Mutational analysis of a minibinder against Trichoplax Mediator subunit 28

The target is Mediator of RNA polymerase II transcription subunit 28 from Trichoplax.

Target sequence: MSENLIDQLEDNLKDCVNCIGKKLGEEDLKVVTDKFIECSQRVEDYFLKYGITQNKVKNITYGDVAQLKDELERKELLLKRNLDKLTEYQSTLDQLHQQDLTKWKE

Starting binder sequence: MMMMMMSDDDSSSSAVSEAESEVRDVAEETRDVIDEARRALESGKVSETVFEILLSLLEELISLLQILQKMKKS

Predicted starting complex, target first:
């Protein structure tokens, strides 16, 4: 039985975005993040289990494929930029953690 | 005895704001891909490319959210 996992994914994503924009509570962010992770894993399992790309690719029209390829290229560029930023944020997190550990004067 | 100078966490707060902005940016892109995936499923025209991008974006969002969560803990 297929639940609409794509709809659930979008709802969980909206919850994450809403938490960031309106609430900055540590516990709320953990809750929405854990839900998003769980939903993301279910989406991945769905695609692997049903072989959805193999069953559905045959119905693609040429116009749809070209449009999707353009969108893919734009998103790949954003992803590369975001990976660079993730590295930067991780370094910032390490600096904040070190400041916590060194509250004592030298 | 020595008081630590007033701890101005502007750099820490600025990094949190940047991470929040990046989550919003990636989330908006992810919503666009979710819409494409939904349309693909509804029409029976599913592209492996759309779902590969979606999974990559989900992975990135998870990483950003976990980093943001850790930043707010400190």
């Amino acid at each position: 039985m297929s639940e609409n996992l794509i709809d659930q994914l979008e709802d969980n994503l909206k919850d994450c975005v809403n938490c960031i924009g309106k609430k900055l509570g540590e516990e709320d962010l953990k809750v929405v993040t854990d839900k998003f992770i769980e939903c993301s894993q279910r989406v991945e399992d769905y695609f692997l289990k049903y072989g959805i790309t193999q069953n559905k690719v045959k119905n693609i029209t040429y116009g749809d494929v070209a449009q999707l390829k353009d969108e893919l290229e734009r998103k790949e560029l954003l992803l590369k930029r975001n990976l660079d930023k993730l590295t930067e944020y991780q370094s910032t997190l390490d600096q904040l953690h070190q400041q916590d550990l060194t509250k004592w004067k030298e | 005895m020595m008081m630590m100078m007033m701890s101005d966490d502007d750099s820490s707060s600025s990094a949190v704001s940047e991470a929040e902005s990046e989550v919003r940016d990636v989330a908006e892109e992810t919503r666009d891909v979710i819409d494409e995936a939904r349309r693909a499923l509804e029409s029976g025209k599913v592209s492996e490319t759309v779902f590969e991008i979606l999974l990559s974006l989900l992975e990135e969002l998870i990483s950003l959210l976990q980093i943001l969560q850790k930043m707010k803990k400190s």

All structures and binding outcomes described here are computed predictions, not measurements.

Trial 1. With S12A+F51A+L65Q, the binder is predicted to bind far worse than the starting design, which remains the incumbent. Binder Ser12 has no stable contact, but Phe51 rests on target Phe47 and Ile52, and binder Leu65 on target Cys16 and Thr33. The variant cannot be placed reliably on the target. Truncating one hydrophobic contact and making another polar probably matters more than the serine mutation.

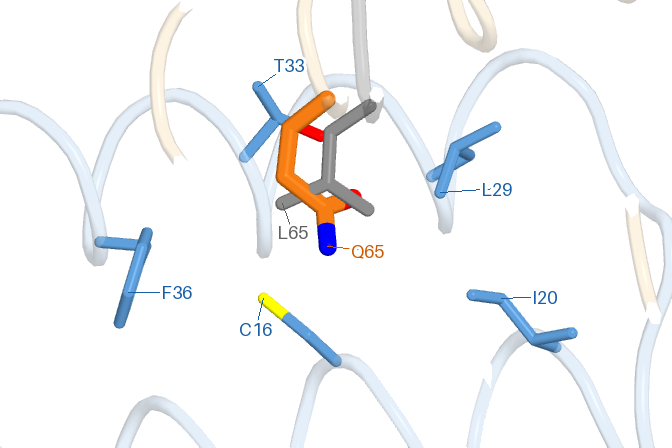
L65Q overlaid on the incumbent's pose, with the old side chain gray, the new one orange, and target Cys16, Ile20, Leu29, Thr33 and Phe36 blue. Throughout, dashed lines are the polar contacts of just the one model drawn; the text counts only contacts that most of the models share.

Trial 2. E20L leaves the binder's predicted hold on the target far looser than the incumbent's and is discarded. Glu20, on binder helix 1, lies against target Ile20, whereas the leucine variant has no dependable binding mode. Leucine would ordinarily suit an isoleucine neighbor, so the contacts do not explain the loss.

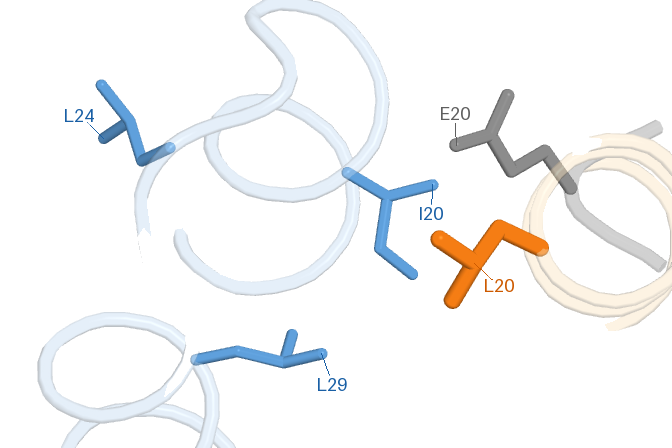
E20L beside target Ile20, Leu24 and Leu29.

Trial 3. S12A+G44S+L68M: predicted binding deteriorates sharply, and the incumbent stays. Binder Gly44, in the loop, only grazes target Lys56, while Leu68 on binder helix 2 sits against target Ile20 and Leu29. The new contacts are uncertain. Serine may restrict the loop, or flexible methionine may fit the hydrophobic patch less well; an effect of S12A cannot be excluded.

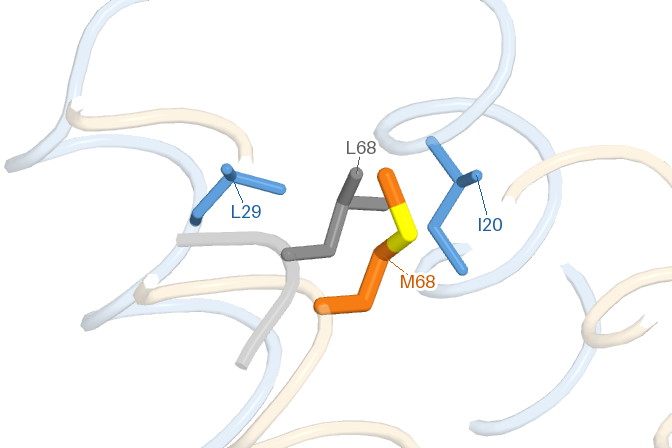
L68M with target Ile20 and Leu29.

Trial 4. Carrying A15G+E36R+L61H, the binder forms a far weaker modelled interaction than the incumbent, and the set is dropped. Binder Ala15 has no regular partner, Glu36 faces the like charge of target Glu71, and binder Leu61 meets target Phe36. No reliable complex emerges. Arginine should relieve the repulsion, but helix-weakening glycine and a polar histidine at a hydrophobic contact may outweigh that benefit.

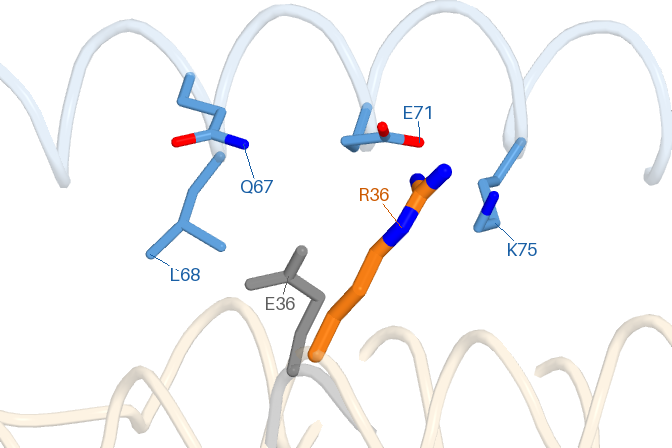
E36R overlaid on the incumbent's pose, near target Gln67, Leu68, Glu71 and Lys75.

Trial 5. Prediction places D32Y+Q69I+K72M above the incumbent, which it replaces. Binder Ile69 keeps the glutamine's contacts with target Leu29 and Lys30 and adds Glu26 and Thr33. Binder Met72 settles against target Gly25 and Glu26, where lysine only brushes Glu26 and Leu29. Binder Tyr32, like the aspartate, hardly reaches target Lys75. Elsewhere, binder Leu65 gains target Phe36, and binder Glu59 approaches the like-charged target Glu44. Broader nonpolar packing at the end of helix 2 is a plausible cause, although no mutation is isolated.

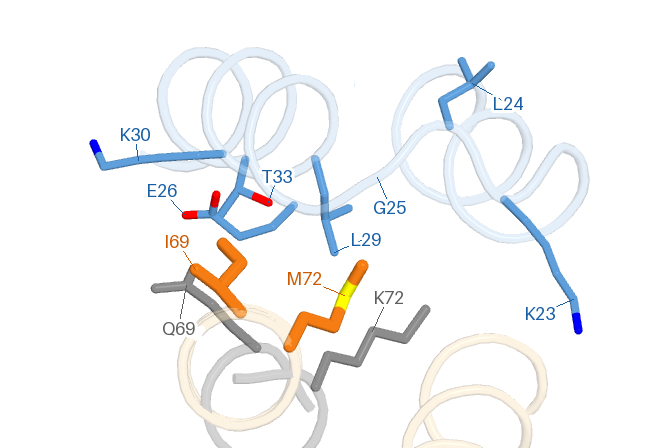
Q69I+K72M among target Gly25, Glu26, Leu29, Lys30 and Thr33.

Trial 6. As for E22Q+E29K+D35E, the binder ends up binding worse in the prediction, and the incumbent is retained. Binder position 22 loses contact with target Lys85, and position 29 trades packing on target Leu78 for a glancing contact with Leu86. Binder Glu35 preserves the aspartate's unfavorable proximity to target Glu10. The binder shifts, relieving the repulsion at its Glu59. Removing negative charge opposite a lysine-bearing stretch of the target may be the cost.

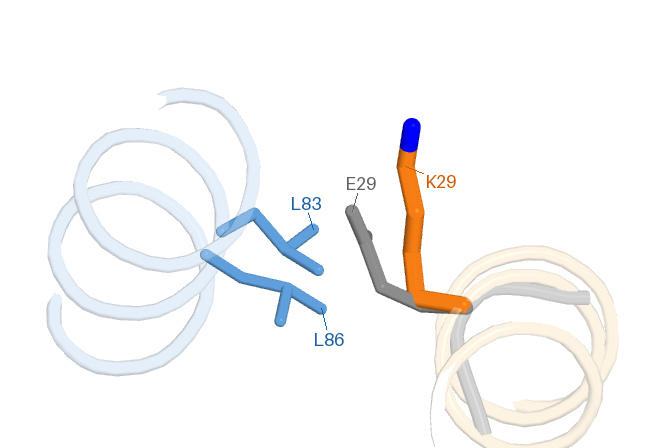
E29K near target Leu83 and Leu86, with the incumbent overlaid on the new pose.

Trial 7. A27F+D35S+E48Y leaves the modelled hold far looser than the incumbent's and is not kept. Binder Ala27 sits against target Leu13, binder Asp35 lies near the like-charged target Glu10, and binder Glu48 skims target Phe47. The variant's placement is unresolved. Serine should remove a repulsion, but phenylalanine may be too bulky for the space alanine occupies.

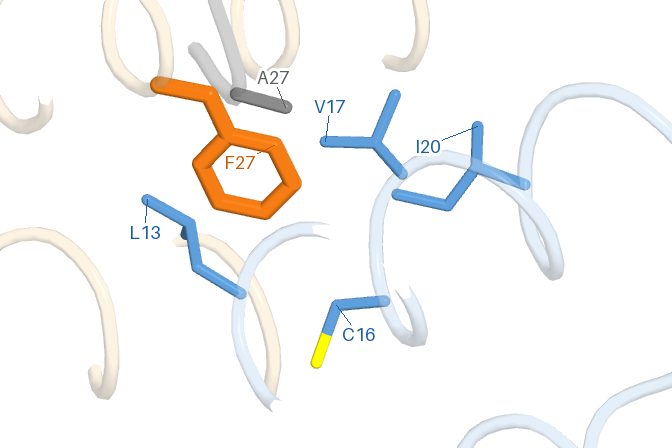
A27F with target Leu13, Cys16, Val17 and Ile20.

Trial 8. E36K+R38N+V46Y: computed binding deteriorates greatly, so the incumbent stands. Binder Lys36 turns a repulsion with target Glu71 into a salt bridge. However, binder Asn38 retains only the arginine's packing on target Ile6, losing its salt bridges to Asp7 and Glu10. Binder loop position 46 moves from target Tyr50 to Gly51. The new charge pair apparently cannot offset the lost ones or the altered loop contact.

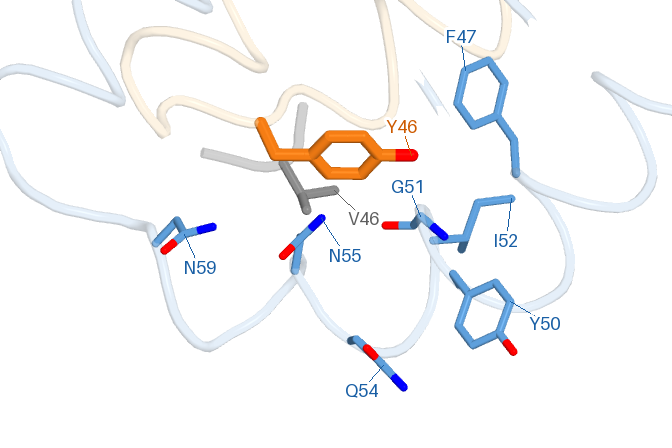
V46Y near target Phe47, Tyr50, Gly51 and Ile52.

Trial 9. Carrying I34K+F51Y+L54F, the binder is expected to interact far more weakly than the incumbent, which is kept. Binder Ile34 contacts target Leu9 and Glu10, while binder Phe51 and Leu54 contact target Phe47 and Leu9, respectively. The variant finds no well-defined position. Adding a charge, a hydroxyl and extra bulk to this largely hydrophobic cluster probably disrupts its fit.

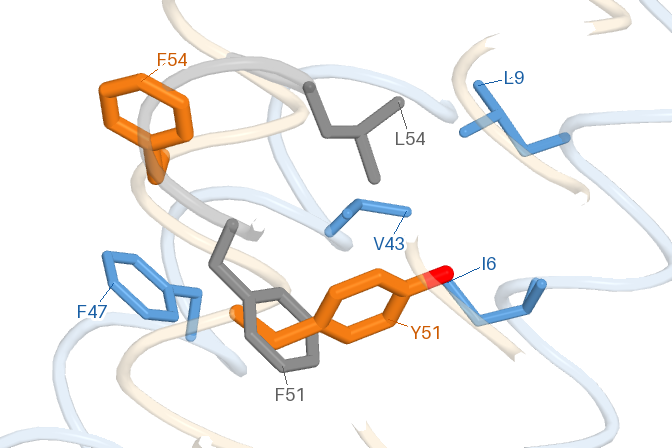
F51Y+L54F overlaid on the incumbent's pose, with target Ile6, Leu9, Val43 and Phe47.

Trial 10. Modelling places R31F far above the incumbent, and the mutation is carried forward. In the incumbent, Arg31 on binder helix 1 sits close to the equally positive target Lys14. Phenylalanine instead lies across target Glu10, Leu13 and Lys14, and binder Glu59 no longer crowds target Glu44. The gain belongs to this single mutation, probably because the ring removes a repulsion while covering the leucine and the aliphatic stems of its charged neighbors.

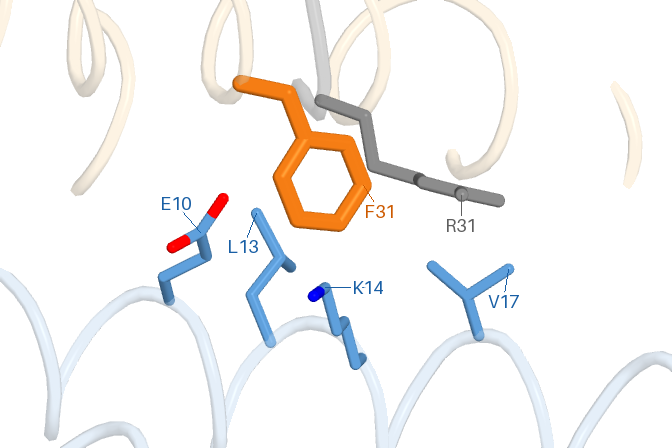
R31F with target Glu10, Leu13, Lys14 and Val17.

Trial 11. With R24I+L64H+I69L, the binder is predicted to bind about as well as before, and the incumbent remains. Binder position 24 exchanges a marginal contact with target Gly21 for one with Ile20. Binder position 64 has no stable partner in either model. Binder Leu69 reproduces the isoleucine's contacts with target Glu26, Leu29, Lys30 and Thr33, suggesting that either aliphatic shape fits.

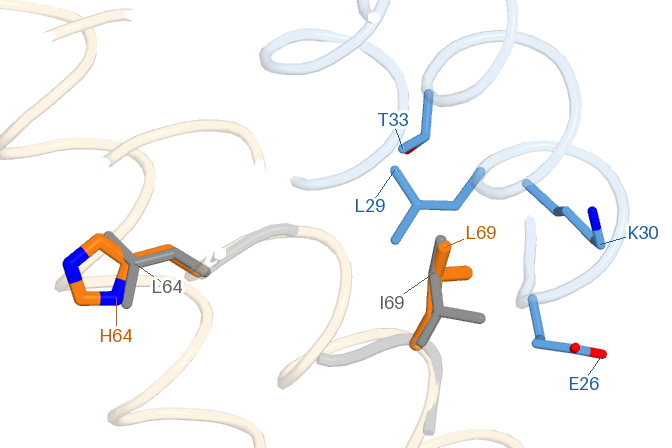
L64H+I69L with target Glu26, Leu29, Lys30 and Thr33, the incumbent overlaid on the new pose.

Trial 12. E18K+Y32L+E48I leaves the predicted hold about as it was and is not adopted. Binder position 18, previously free, grazes target Glu88; binder position 32 remains unengaged, and position 48 still only skims target Phe47. As the binder shifts, its Val46 meets target Tyr50 and its Thr49 hydrogen-bonds to target Glu71, but its Glu29 loses a salt bridge to target Lys75. These changes may cancel.

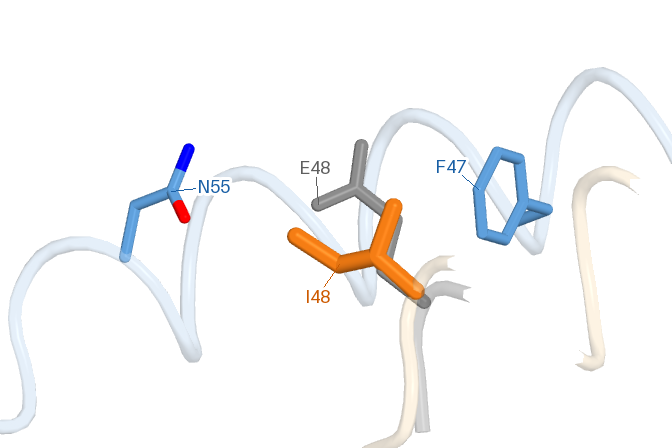
E48I near target Phe47 and Asn55, with the incumbent overlaid on the new pose.

Trial 13. E18F+L58S+I62V: modelled binding deteriorates severely, and the set is rejected. Binder Glu18 has no persistent contact in the incumbent. Its Leu58, however, nests among target Leu9, Phe36 and Ser40, and its Ile62 meets target Phe36 and Ile37. The variant yields no trustworthy arrangement. Shrinking both side chains, and making one polar, likely hollows out the hydrophobic center of the interface.

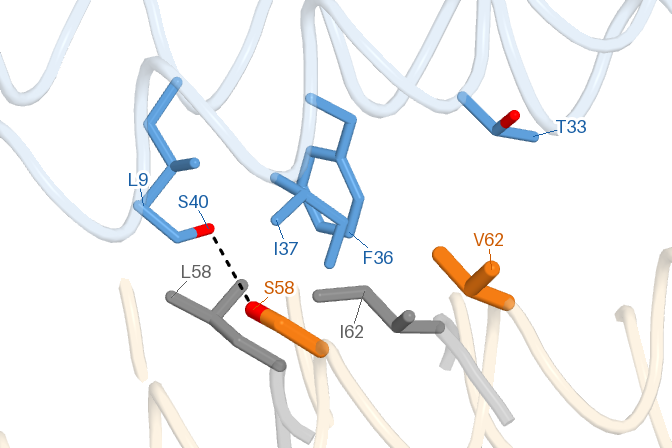
L58S+I62V among target Leu9, Thr33, Phe36, Ile37 and Ser40.

Trial 14. Carrying K45S, the binder forms a predicted interaction that roughly matches the incumbent's, so lysine is retained. Binder Lys45 makes only slight contact with target Asn55, and serine makes no lasting contact. The binder shifts, bringing its Glu59 back near target Glu44. This loop side chain appears to contribute little.

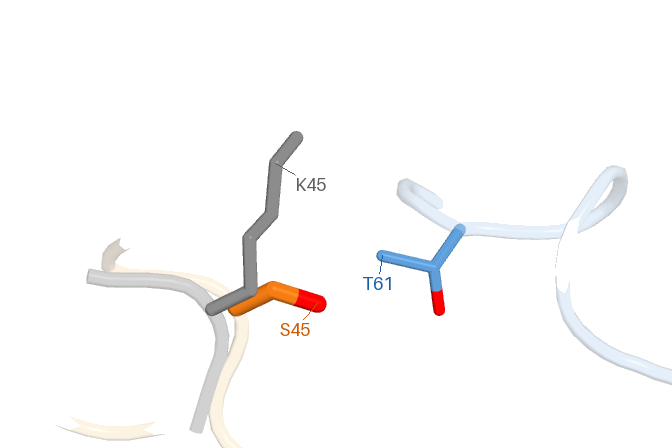
K45S and target Thr61, with the incumbent overlaid on the new pose.

Trial 15. Computation places E29Q+R38T+Q66I far below the incumbent, which stays. Binder Glu29 forms a salt bridge with target Lys75, binder Arg38 pairs with target Asp7 and Glu10 while resting on Ile6, and binder Gln66 brushes target Ile37. The new contacts cannot be assigned reliably. Neutral replacements cannot form those salt bridges, and the parallel with trial 8 suggests, without isolating it, that Arg38 matters.

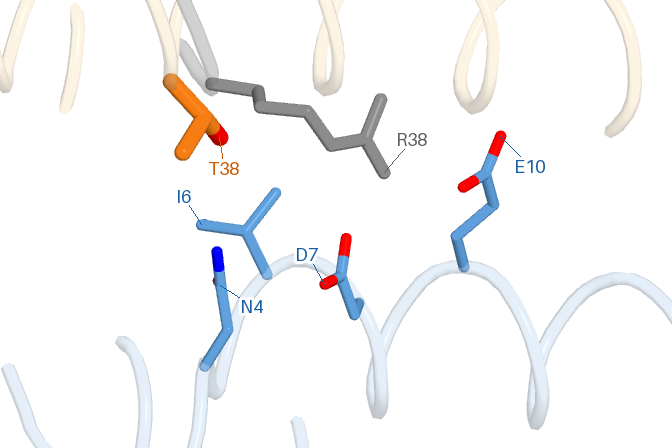
R38T overlaid on the incumbent's pose, with target Asn4, Ile6, Asp7 and Glu10.

Trial 16. As for R24F+E59R+K73R, the binder ends up with better predicted binding and becomes the incumbent. Binder Phe24 covers target Val17 and Ile20, where arginine only grazes Gly21. Binder Arg59 replaces an unengaged glutamate and forms a salt bridge with target Glu44. Binder Arg73 keeps the lysine's packing on target Glu26 and adds a salt bridge to it. Hydrophobic coverage and charge complementarity may both contribute, but their shares are unknown.

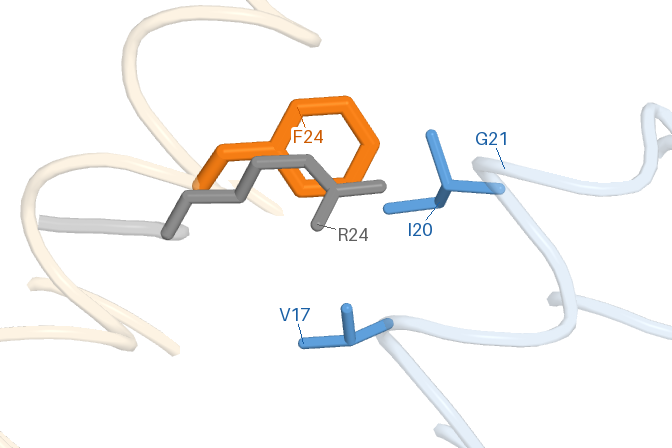
R24F with target Val17, Ile20 and Gly21.

Trial 17. I34V+L54A+L55F leaves the computed hold far looser than the incumbent's and is discarded. Binder Ile34 lies against target Leu9 and Glu10, while binder Leu54 and Leu55 meet target Phe47 and Glu44, respectively. No convincing complex is obtained. Smaller side chains at binder positions 34 and 54 may leave cavities, and Phe55 may crowd its surroundings.

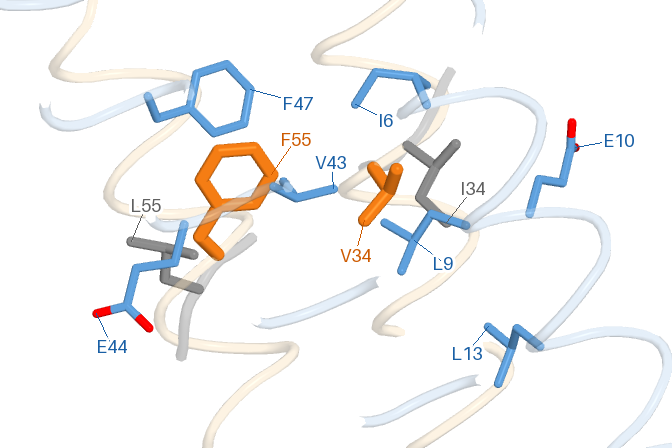
I34V+L55F overlaid on the incumbent's pose, with target Leu9, Glu10, Glu44 and Phe47.

Trial 18. F31L+K45W+L55V: predicted binding deteriorates, and the incumbent is kept. Binder Leu31 retains target Leu13 and Lys14 but loses Glu10. Binder Trp45 meets target Leu68 in place of a faint contact with Asn59, and binder Val55 still touches target Glu44. The binder shifts: its Glu22 trades a hydrogen bond with target Asn82 for packing on Thr92, its Glu29 leaves target Lys75 and pairs with Arg81, its Val26 gains target Tyr89, and its Ile53 loses target Leu72. Either reduced coverage at position 31 or this rearrangement could account for the decline.

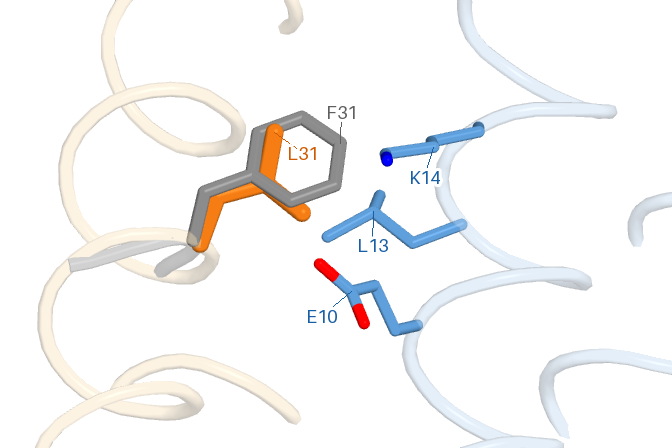
F31L with target Glu10, Leu13 and Lys14, the incumbent overlaid on the new pose.

The best design is that of trial 16, carrying R24F+R31F+D32Y+E59R+Q69I+K72M+K73R. It is predicted to bind far better than the starting design, and its interface is modelled with confidence.

Final binder sequence: MMMMMMSDDDSSSSAVSEAESEVFDVAEETFYVIDEARRALESGKVSETVFEILLSLLRELISLLQILIKMMRS

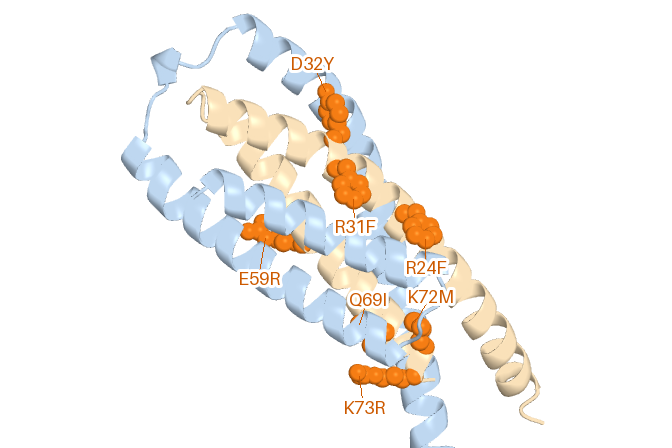
The final complex, with the target pale blue, the binder pale orange and side chains that differ from the start as orange spheres.

The predictions favor a binder with a close-fitting hydrophobic face bordered by complementary charges. On binder helix 1, the clearest preference is for phenylalanine over arginine at position 31, against target Leu13 and Lys14. It is accompanied by an aromatic residue at 24 over target Val17 and Ile20, a small one at 27, and isoleucine at 34. On binder helix 2, Phe51 and Leu54 cover target Phe47, while binder Leu58, Leu61, Ile62 and Leu65 surround target Phe36. Binder Leu68, isoleucine or leucine at 69, and Met72 extend the packing to target Glu26 and Leu29.

Among charges, the favored design has arginines at binder positions 38, 59 and 73, facing target Asp7 and Glu10, Glu44, and Glu26, respectively. Binder glutamates 20, 22 and 29 pair with target Lys23, Lys85 and Lys75, and replacing Glu20 with leucine is by itself strongly disfavored. Binder positions 18, 32, 45 and 48 appear more tolerant. Although most of the evidence comes from combined mutations, the predictions argue against shrinking the core side chains or making them polar, adding bulk at snug sites such as binder Ala27, and removing the salt bridges of binder Arg38.